# Tuning a minibinder against LpqN

LpqN is a lipoprotein from Mycolicibacterium. The site in question spans a sheet of strands, a neighboring helix and the surrounding loops, and the binder is a helical miniprotein of 71 residues. Every complex described here is modeled, so structures and binding outcomes alike are predictions, not measurements.

Target sequence: MLTLQPASSGQPVLAIPQPAGWERNTTLDSQIVRGVIVNQSMRANDFTPNAVVTASQGPQGIDSEQKVIDAELTGLNQHGMTVETAEAGVVCGHASMRVGYTLEGRPVNAVIVGVRNGDTYYSAVVTMQTADPTNADYVRDMNTILGGFQVWF

Starting binder: MKKKKAEMFFAVRQRLKRLLFKIVGESGNDEKIKNVIRRLEKLKKSIGSDEDVKEFFEDIEEIIEKLKKKL

Folding the sequences together gives this model.
Amino acid sequence: MLTLQPASSGQPVLAIPQPAGWERNTTLDSQIVRGVIVNQSMRANDFTPNAVVTASQGPQGIDSEQKVIDAELTGLNQHGMTVETAEAGVVCGHASMRVGYTLEGRPVNAVIVGVRNGDTYYSAVVTMQTADPTNADYVRDMNTILGGFQVWF
Amino acid sequence: MKKKKAEMFFAVRQRLKRLLFKIVGESGNDEKIKNVIRRLEKLKKSIGSDEDVKEFFEDIEEIIEKLKKKL
Repeated sequence: MLTLQPASSGQPVLAIPQPAGWERNTTLDSQIVRGVIVNQSMRANDFTPNAVVTASQGPQGIDSEQKVIDAELTGLNQHGMTVETAEAGVVCGHASMRVGYTLEGRPVNAVIVGVRNGDTYYSAVVTMQTADPTNADYVRDMNTILGGFQVWF
Repeated sequence: MKKKKAEMFFAVRQRLKRLLFKIVGESGNDEKIKNVIRRLEKLKKSIGSDEDVKEFFEDIEEIIEKLKKKL
């Protein structure tokens, strides 16, 4: 498990599985980009498969975990990404949605978690992308990483 | 906060994520890094001084500086 500490007090701690062959990349770490792992051995079509974990506080007026998720989905749609698959769930007791869509010809799969802490709501997302969705090792590792996403305080 | 501001908040976040995916996943030669920096500068200008997206402005500045160091 790769544990990603919050940049500021009050934000959740996040964690994802880090299967063999997936390497931590810290170049783009920021307050919102909590962590990145990449697998160079699965590179195809000049694209390196990756998992990007992001988190941020939701805007004023969000008052449920589901509204955080709905707003993330609206953002995808407004940027031309059609959600092709969607499955509601729960991650560590928080509302979640696993989604699949296409971005610039590449399949994307993500888990979106709406996270309440007191009166504050956060969005926590792990997003994965590959240029070769038929790679069985990628699909296995993707399901491990997305299926093991954790959020706590 | 108005519905329009909430939509702008998540729209900015989606644009940022798309640019980060390009850098993480695609070959990161100097020309591609420079192109992403230019697009991040443009995104930063589009959010200006709006208090609801100030967090993204600061985060974008930090990412731009990290990318410049890779050049």

The binder's first helix lies across the target's sheet and helix, while its third meets the target loop from Thr27 to Ile32. Each variant is built on the running best and compared with it.

## V24L and I63N

Is the V24L, I63N variant likely to gain or lose affinity? It is predicted to lose affinity. Binder Val24 originally rests against target Leu28, Val36 and Asn50, and binder Ile63 against target Ser30. The variant cannot be placed reliably on the target, so its contacts offer no explanation.

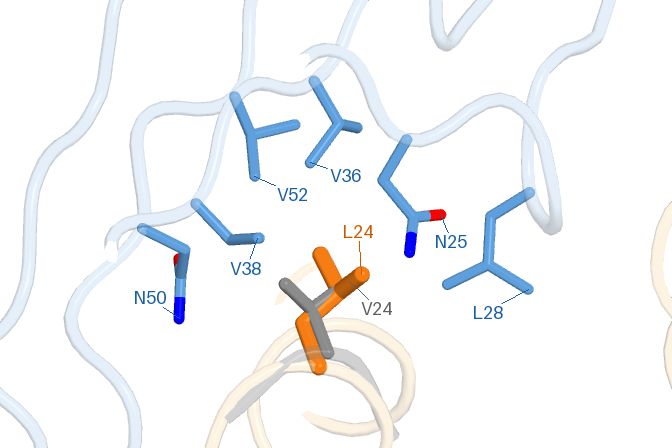
V24L near target Leu28, Val36 and Asn50, with the old side chain gray, the new one orange and target residues blue. The close-ups each come from a single predicted structure, whose polar contacts are dashed; the text follows the consensus of the predictions, so the two can differ.

## R13L and K17L

What do R13L and K17L do to affinity? They leave it about unchanged in the prediction. Binder Arg13 gives up hydrogen bonds to target Thr54, Ser56 and Ser123 and a salt bridge to Glu72, and both leucines merely graze the target. That polar network looks dispensable, but the starting design stays.

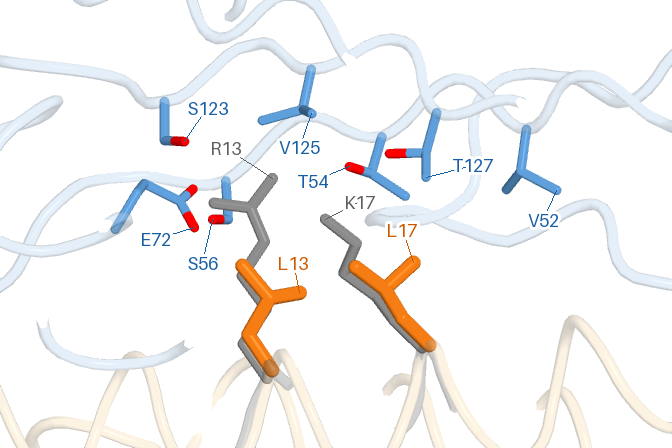
R13L and K17L near target Thr54, Ser56 and Glu72.

## Q14E and E62Q

Any binding benefit from Q14E with E62Q? No predicted benefit and no real harm, so neither is kept. Binder position 14 trades a hydrogen bond to target Glu72 for a like charge beside it, and position 62 eases off target Ser30. The contacts don't explain why this is tolerated.

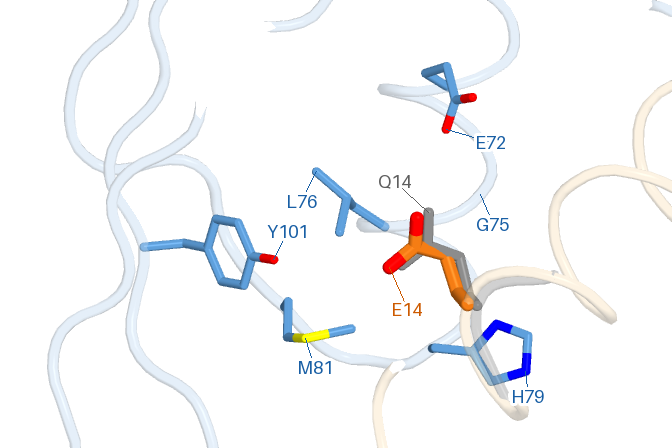
Q14E beside target Glu72, Gly75 and His79.

## R13M and Q14M

Would R13M and Q14M weaken the binder's hold on the target or strengthen it? They strengthen it, as modeled, and both carry forward. Binder Met13 meets target Ile32, while binder Met14 lies against target Leu76, His79 and Met81. Binder Lys17 takes over the salt bridge to target Glu72. Flexible nonpolar side chains plausibly suit these patches, though neither mutation can claim the credit alone.

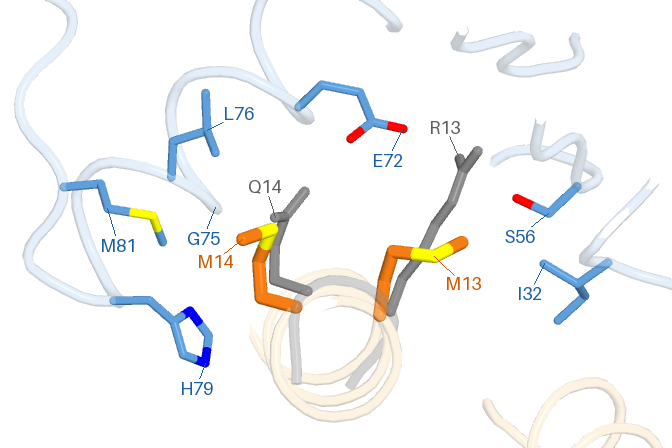
R13M and Q14M among target Ile32, Leu76, His79 and Met81.

## G25F

How does G25F affect binding strength? Predicted strength decreases. Binder Phe25 keeps the backbone hydrogen bond to target Thr48 and reaches Val36, Val38, Phe47, Asn50 and Val52. However, binder Phe21, Ile23 and Val24 each lose some packing, suggesting that the ring displaces its neighbors. Glycine stays.

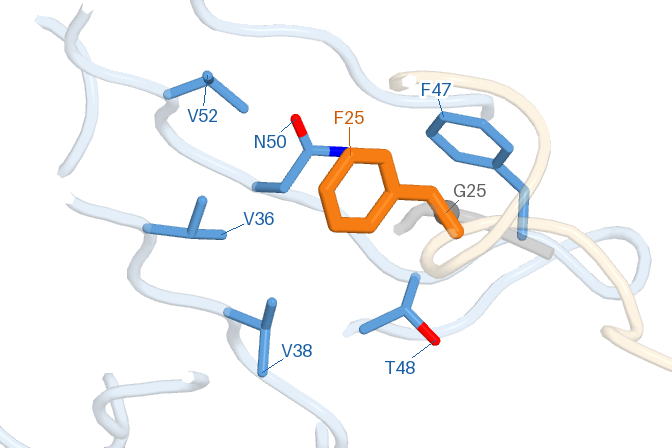
G25F near target Val36, Phe47 and Thr48.

## A6I

Does A6I at least match the running best? Yes, it is predicted to surpass it by far, and it is kept. Binder Ala6 rests only on target Pro59, whereas isoleucine extends to Gly61 and Ile62 in the same loop. The larger branched side chain probably fills space that alanine leaves empty. Binder Phe21 also gains a backbone hydrogen bond to target Gln129.

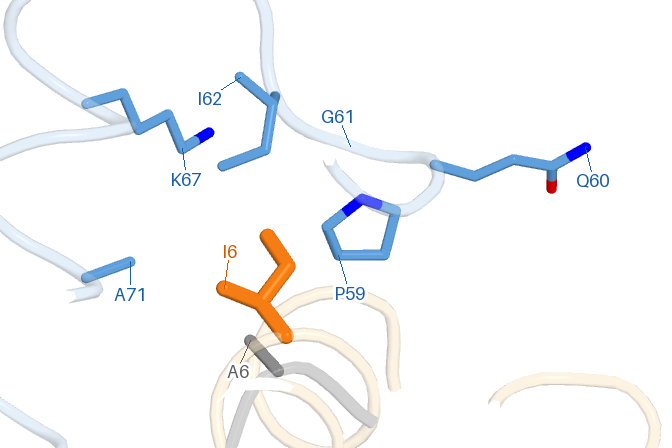
A6I beside target Pro59, Gly61 and Ile62.

## F9L and F56Y

Is affinity likely to rise or fall with F9L and F56Y? It is predicted to fall sharply. Binder Leu9 still touches target Pro59, and binder Tyr56 adds a hydrogen bond to target Ser56. Elsewhere, hydrogen bonds to target His79 and Gln129 disappear, so the pair may shift how the binder sits.

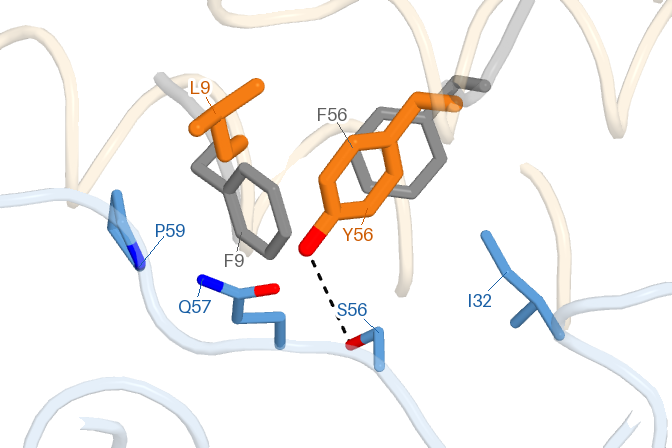
F9L and F56Y near target Ile32, Ser56 and Pro59.

## R15E

What does R15E do to affinity? It lowers the predicted affinity. Either side chain leans on target His79, but binder Arg18 loses its hydrogen bond to that residue's backbone, and binder Val24 leaves target Leu28. The cost of reversing the charge may be indirect.

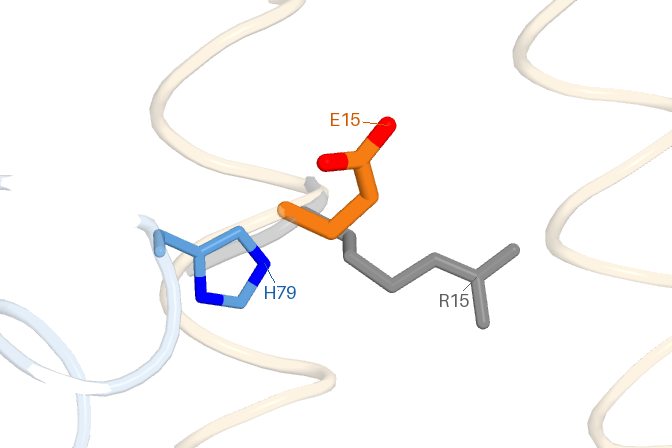
R15E beside target His79.

## F21Y and D59E

Do F21Y and D59E bring any benefit? Predicted binding is about level, and neither is adopted. Binder Tyr21 adds a hydrogen bond to target Thr127, while binder Glu59 preserves those to target Ser30, Gln31 and Ile32. Packing lost elsewhere, on target Leu28 and Ile32, may offset any gain.

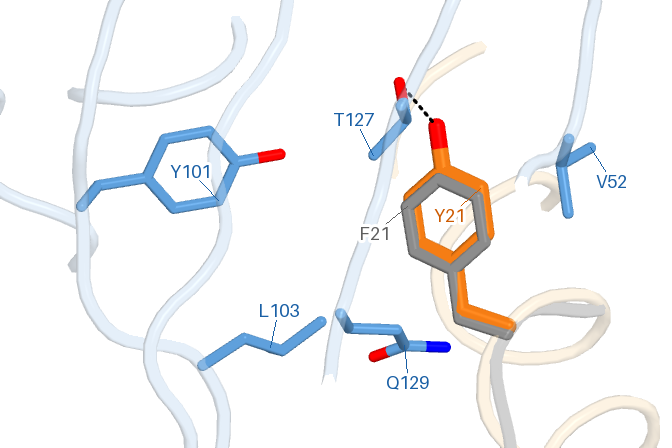
F21Y near target Val52, Thr127 and Gln129.

## E7S and S27M

Would the binder do better or worse with E7S and S27M? Far worse, by prediction. Binder Ser7 gains a hydrogen bond to target Gln78, and binder Met27 reaches target Thr27. Yet binder Met13 and Phe21 lose packing against target Ile32 and Gln129, respectively, which may matter more.

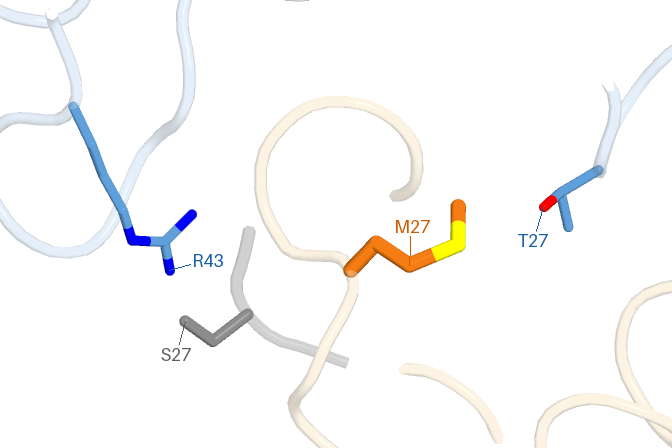
S27M with target Thr27 and Arg43.

## F56G and E62Q

What is the impact of F56G with E62Q? Computed binding strength decreases. Glycine removes the binder ring that covers target Ile32, and it tends to destabilize helices. Since E62Q is tolerated in an earlier pairing, F56G is the likelier cause, though it is not tested alone.

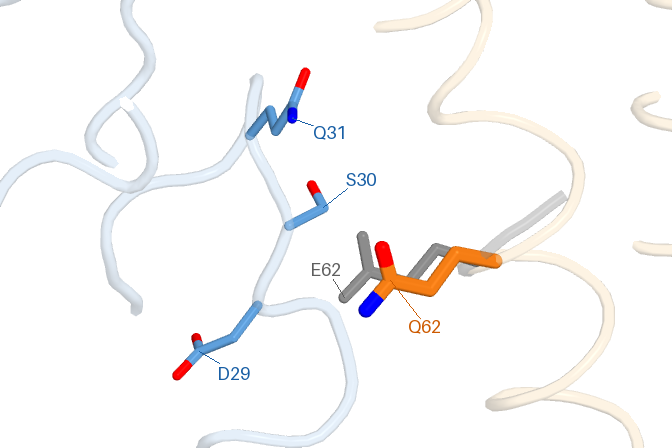
E62Q near target Asp29, Ser30 and Gln31.

## K22H and K66Y

Is the K22H, K66Y variant as good as the running best? No, its predicted binding falls far short. Binder His22 hydrogen-bonds to target Glu104, but binder Tyr66 loses lysine's bond to the backbone of target Asp29. Binder Asp59 also lets go of target Gln31, suggesting a looser hold on that loop.

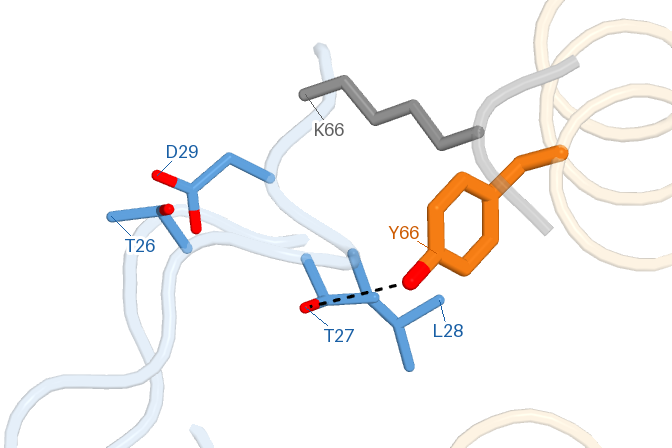
K66Y beside target Thr27, Leu28 and Asp29.

## F21K and V24L

Should we expect a gain or a loss from F21K and V24L? A large predicted loss of affinity. Binder Lys21 hydrogen-bonds to target Tyr101 but abandons Val52 and Gln129, while binder Leu24 loses target Asn50 and Val52. Putting a charge on this partly nonpolar sheet is probably costly, though either mutation could contribute.

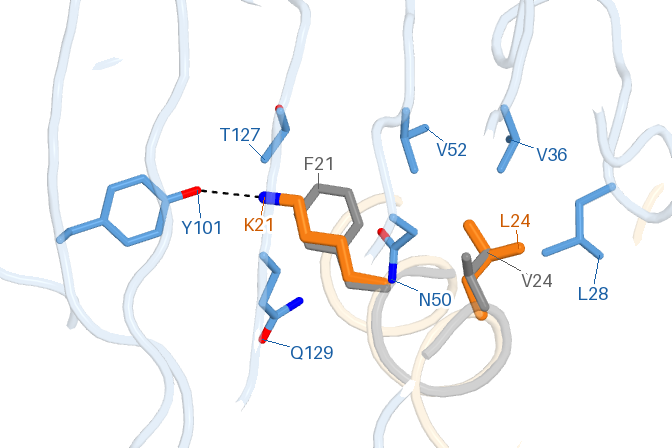
F21K and V24L near target Val36, Val52, Tyr101 and Thr127.

## F9M and R18F

What happens to affinity with F9M and R18F? It drops steeply in the model. Binder Met9 stays on target Pro59. Binder Phe18 adds packing against target Leu76 but forfeits arginine's hydrogen bond to His79 and salt bridge to Glu104. Those polar losses, or the missing ring at binder position 9, could be responsible.

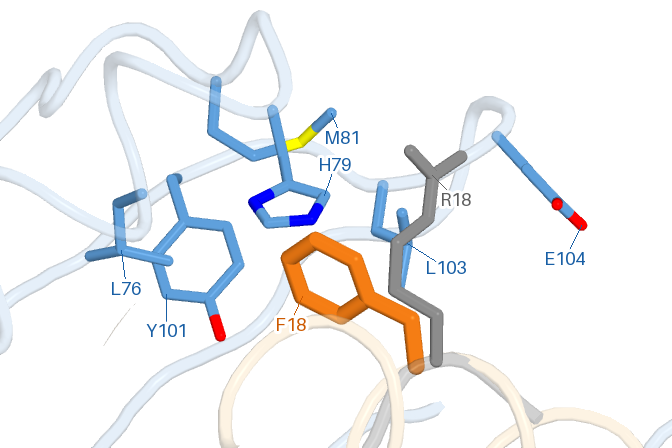
R18F among target Leu76, His79, Leu103 and Glu104.

## I6L and K70R

Is there anything to gain from I6L and K70R? No, the pair is a major predicted liability. Binder Arg70 touches target Thr27 just as lysine does, but binder Leu6 loses target Gly61 and Ile62, keeping only Pro59. That echoes alanine here and suggests that isoleucine's shape matters.

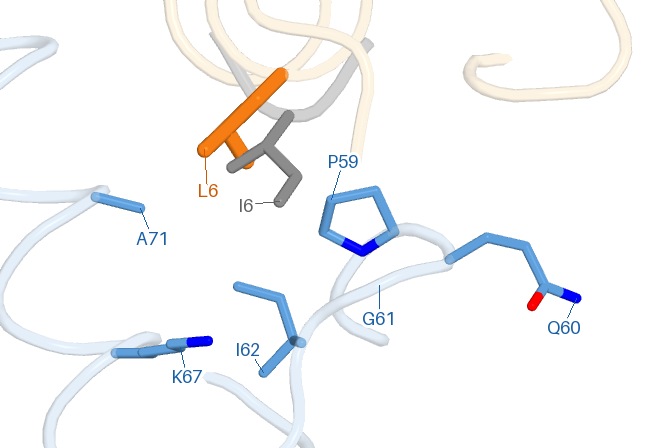
I6L beside target Pro59, Gly61 and Ile62.

## F10Y and F21Y

With F10Y and F21Y, would the binder hold the target more tightly or less? Less tightly, as computed. Binder Tyr10 keeps target Pro59, Ala71 and Glu72 as neighbors, and binder Tyr21 again hydrogen-bonds to target Thr127. With no contact lost, the decline has no evident explanation.

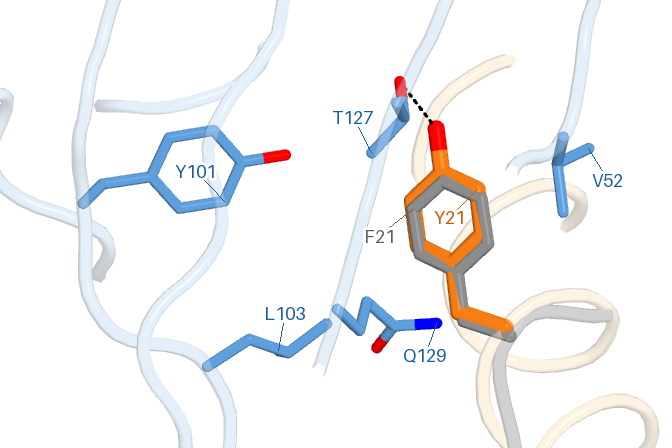
F21Y near target Val52, Leu103 and Thr127.

## R18T and I23F

How do R18T and I23F change binding strength? Predicted strength increases, and both carry forward. Binder Thr18 gives up the salt bridge to target Glu104 but hydrogen-bonds to His79 and nestles against it and Leu103. Binder Phe23 offers target Leu28 a broader nonpolar face, and binder Glu26 no longer sits near the like charge of target Glu104. Any of these changes could help.

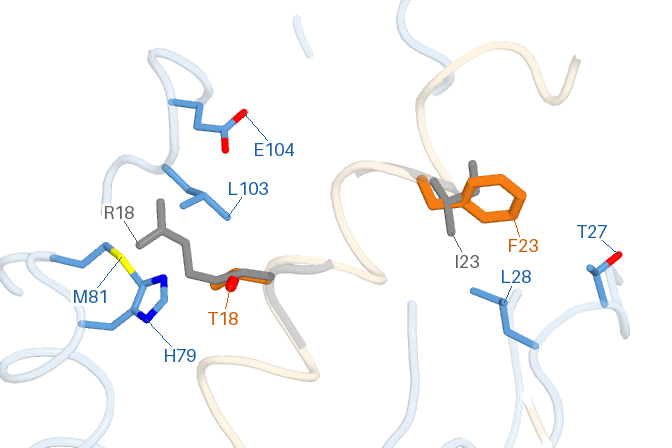
R18T and I23F near target Leu28, His79 and Leu103.

## K17R

Does K17R clear the bar set by the running best? It roughly matches it in predicted binding, so lysine stays. Binder Arg17 keeps the salt bridge to target Glu72, hydrogen-bonds to Thr54 and touches Val125. The extra contacts apparently add little.

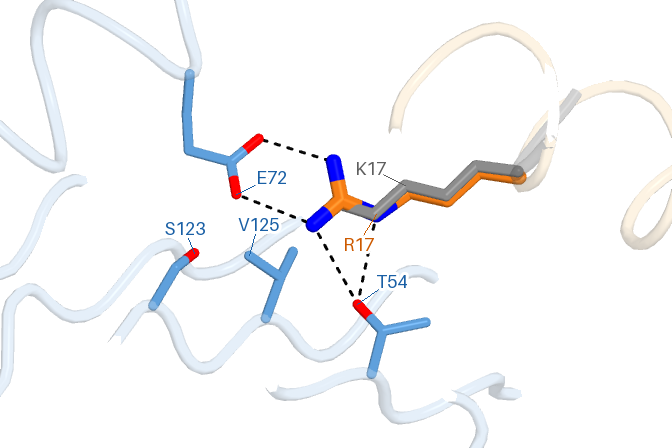
K17R near target Thr54, Glu72 and Val125.

## The resulting design

The overall best carries A6I, R13M, Q14M, R18T and I23F. It is predicted to bind far better than the starting design, with a confidently modeled interface.

Final sequence: MKKKKIEMFFAVMMRLKTLLFKFVGESGNDEKIKNVIRRLEKLKKSIGSDEDVKEFFEDIEEIIEKLKKKL

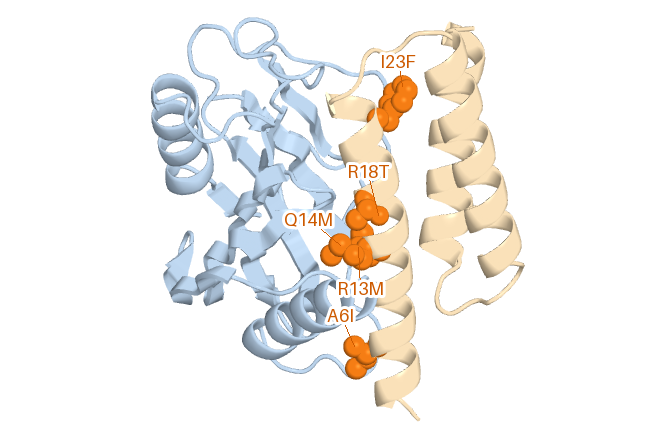
The final complex, with the target pale blue, the binder pale orange and the mutated side chains as orange spheres.

## What LpqN wants from a binder

The predictions favor well-fitted nonpolar side chains along the binder's first helix. The clearest case is binder Ile6, against target Pro59, Gly61 and Ile62. Methionines at binder positions 13 and 14 help as a pair, as do a small polar Thr18 and an aromatic Phe23.

They also favor keeping the binder's Phe9 and Phe10 beside target Pro59, and its Phe21 and Val24 on the sheet. At binder position 17, either lysine or arginine can pair with target Glu72. On the third helix, binder Phe56 covers target Ile32, while binder Asp59 and Lys66 hydrogen-bond to that loop's backbone.

The modeled results argue against a bulky ring at binder position 25 and a negative charge at 15. Less directly, paired mutations warn against leucine at 6 or 24, lysine at 21, and replacing phenylalanine at 9 or 56. An added hydrogen bond does not ensure a predicted gain, especially when existing contacts are lost along the way.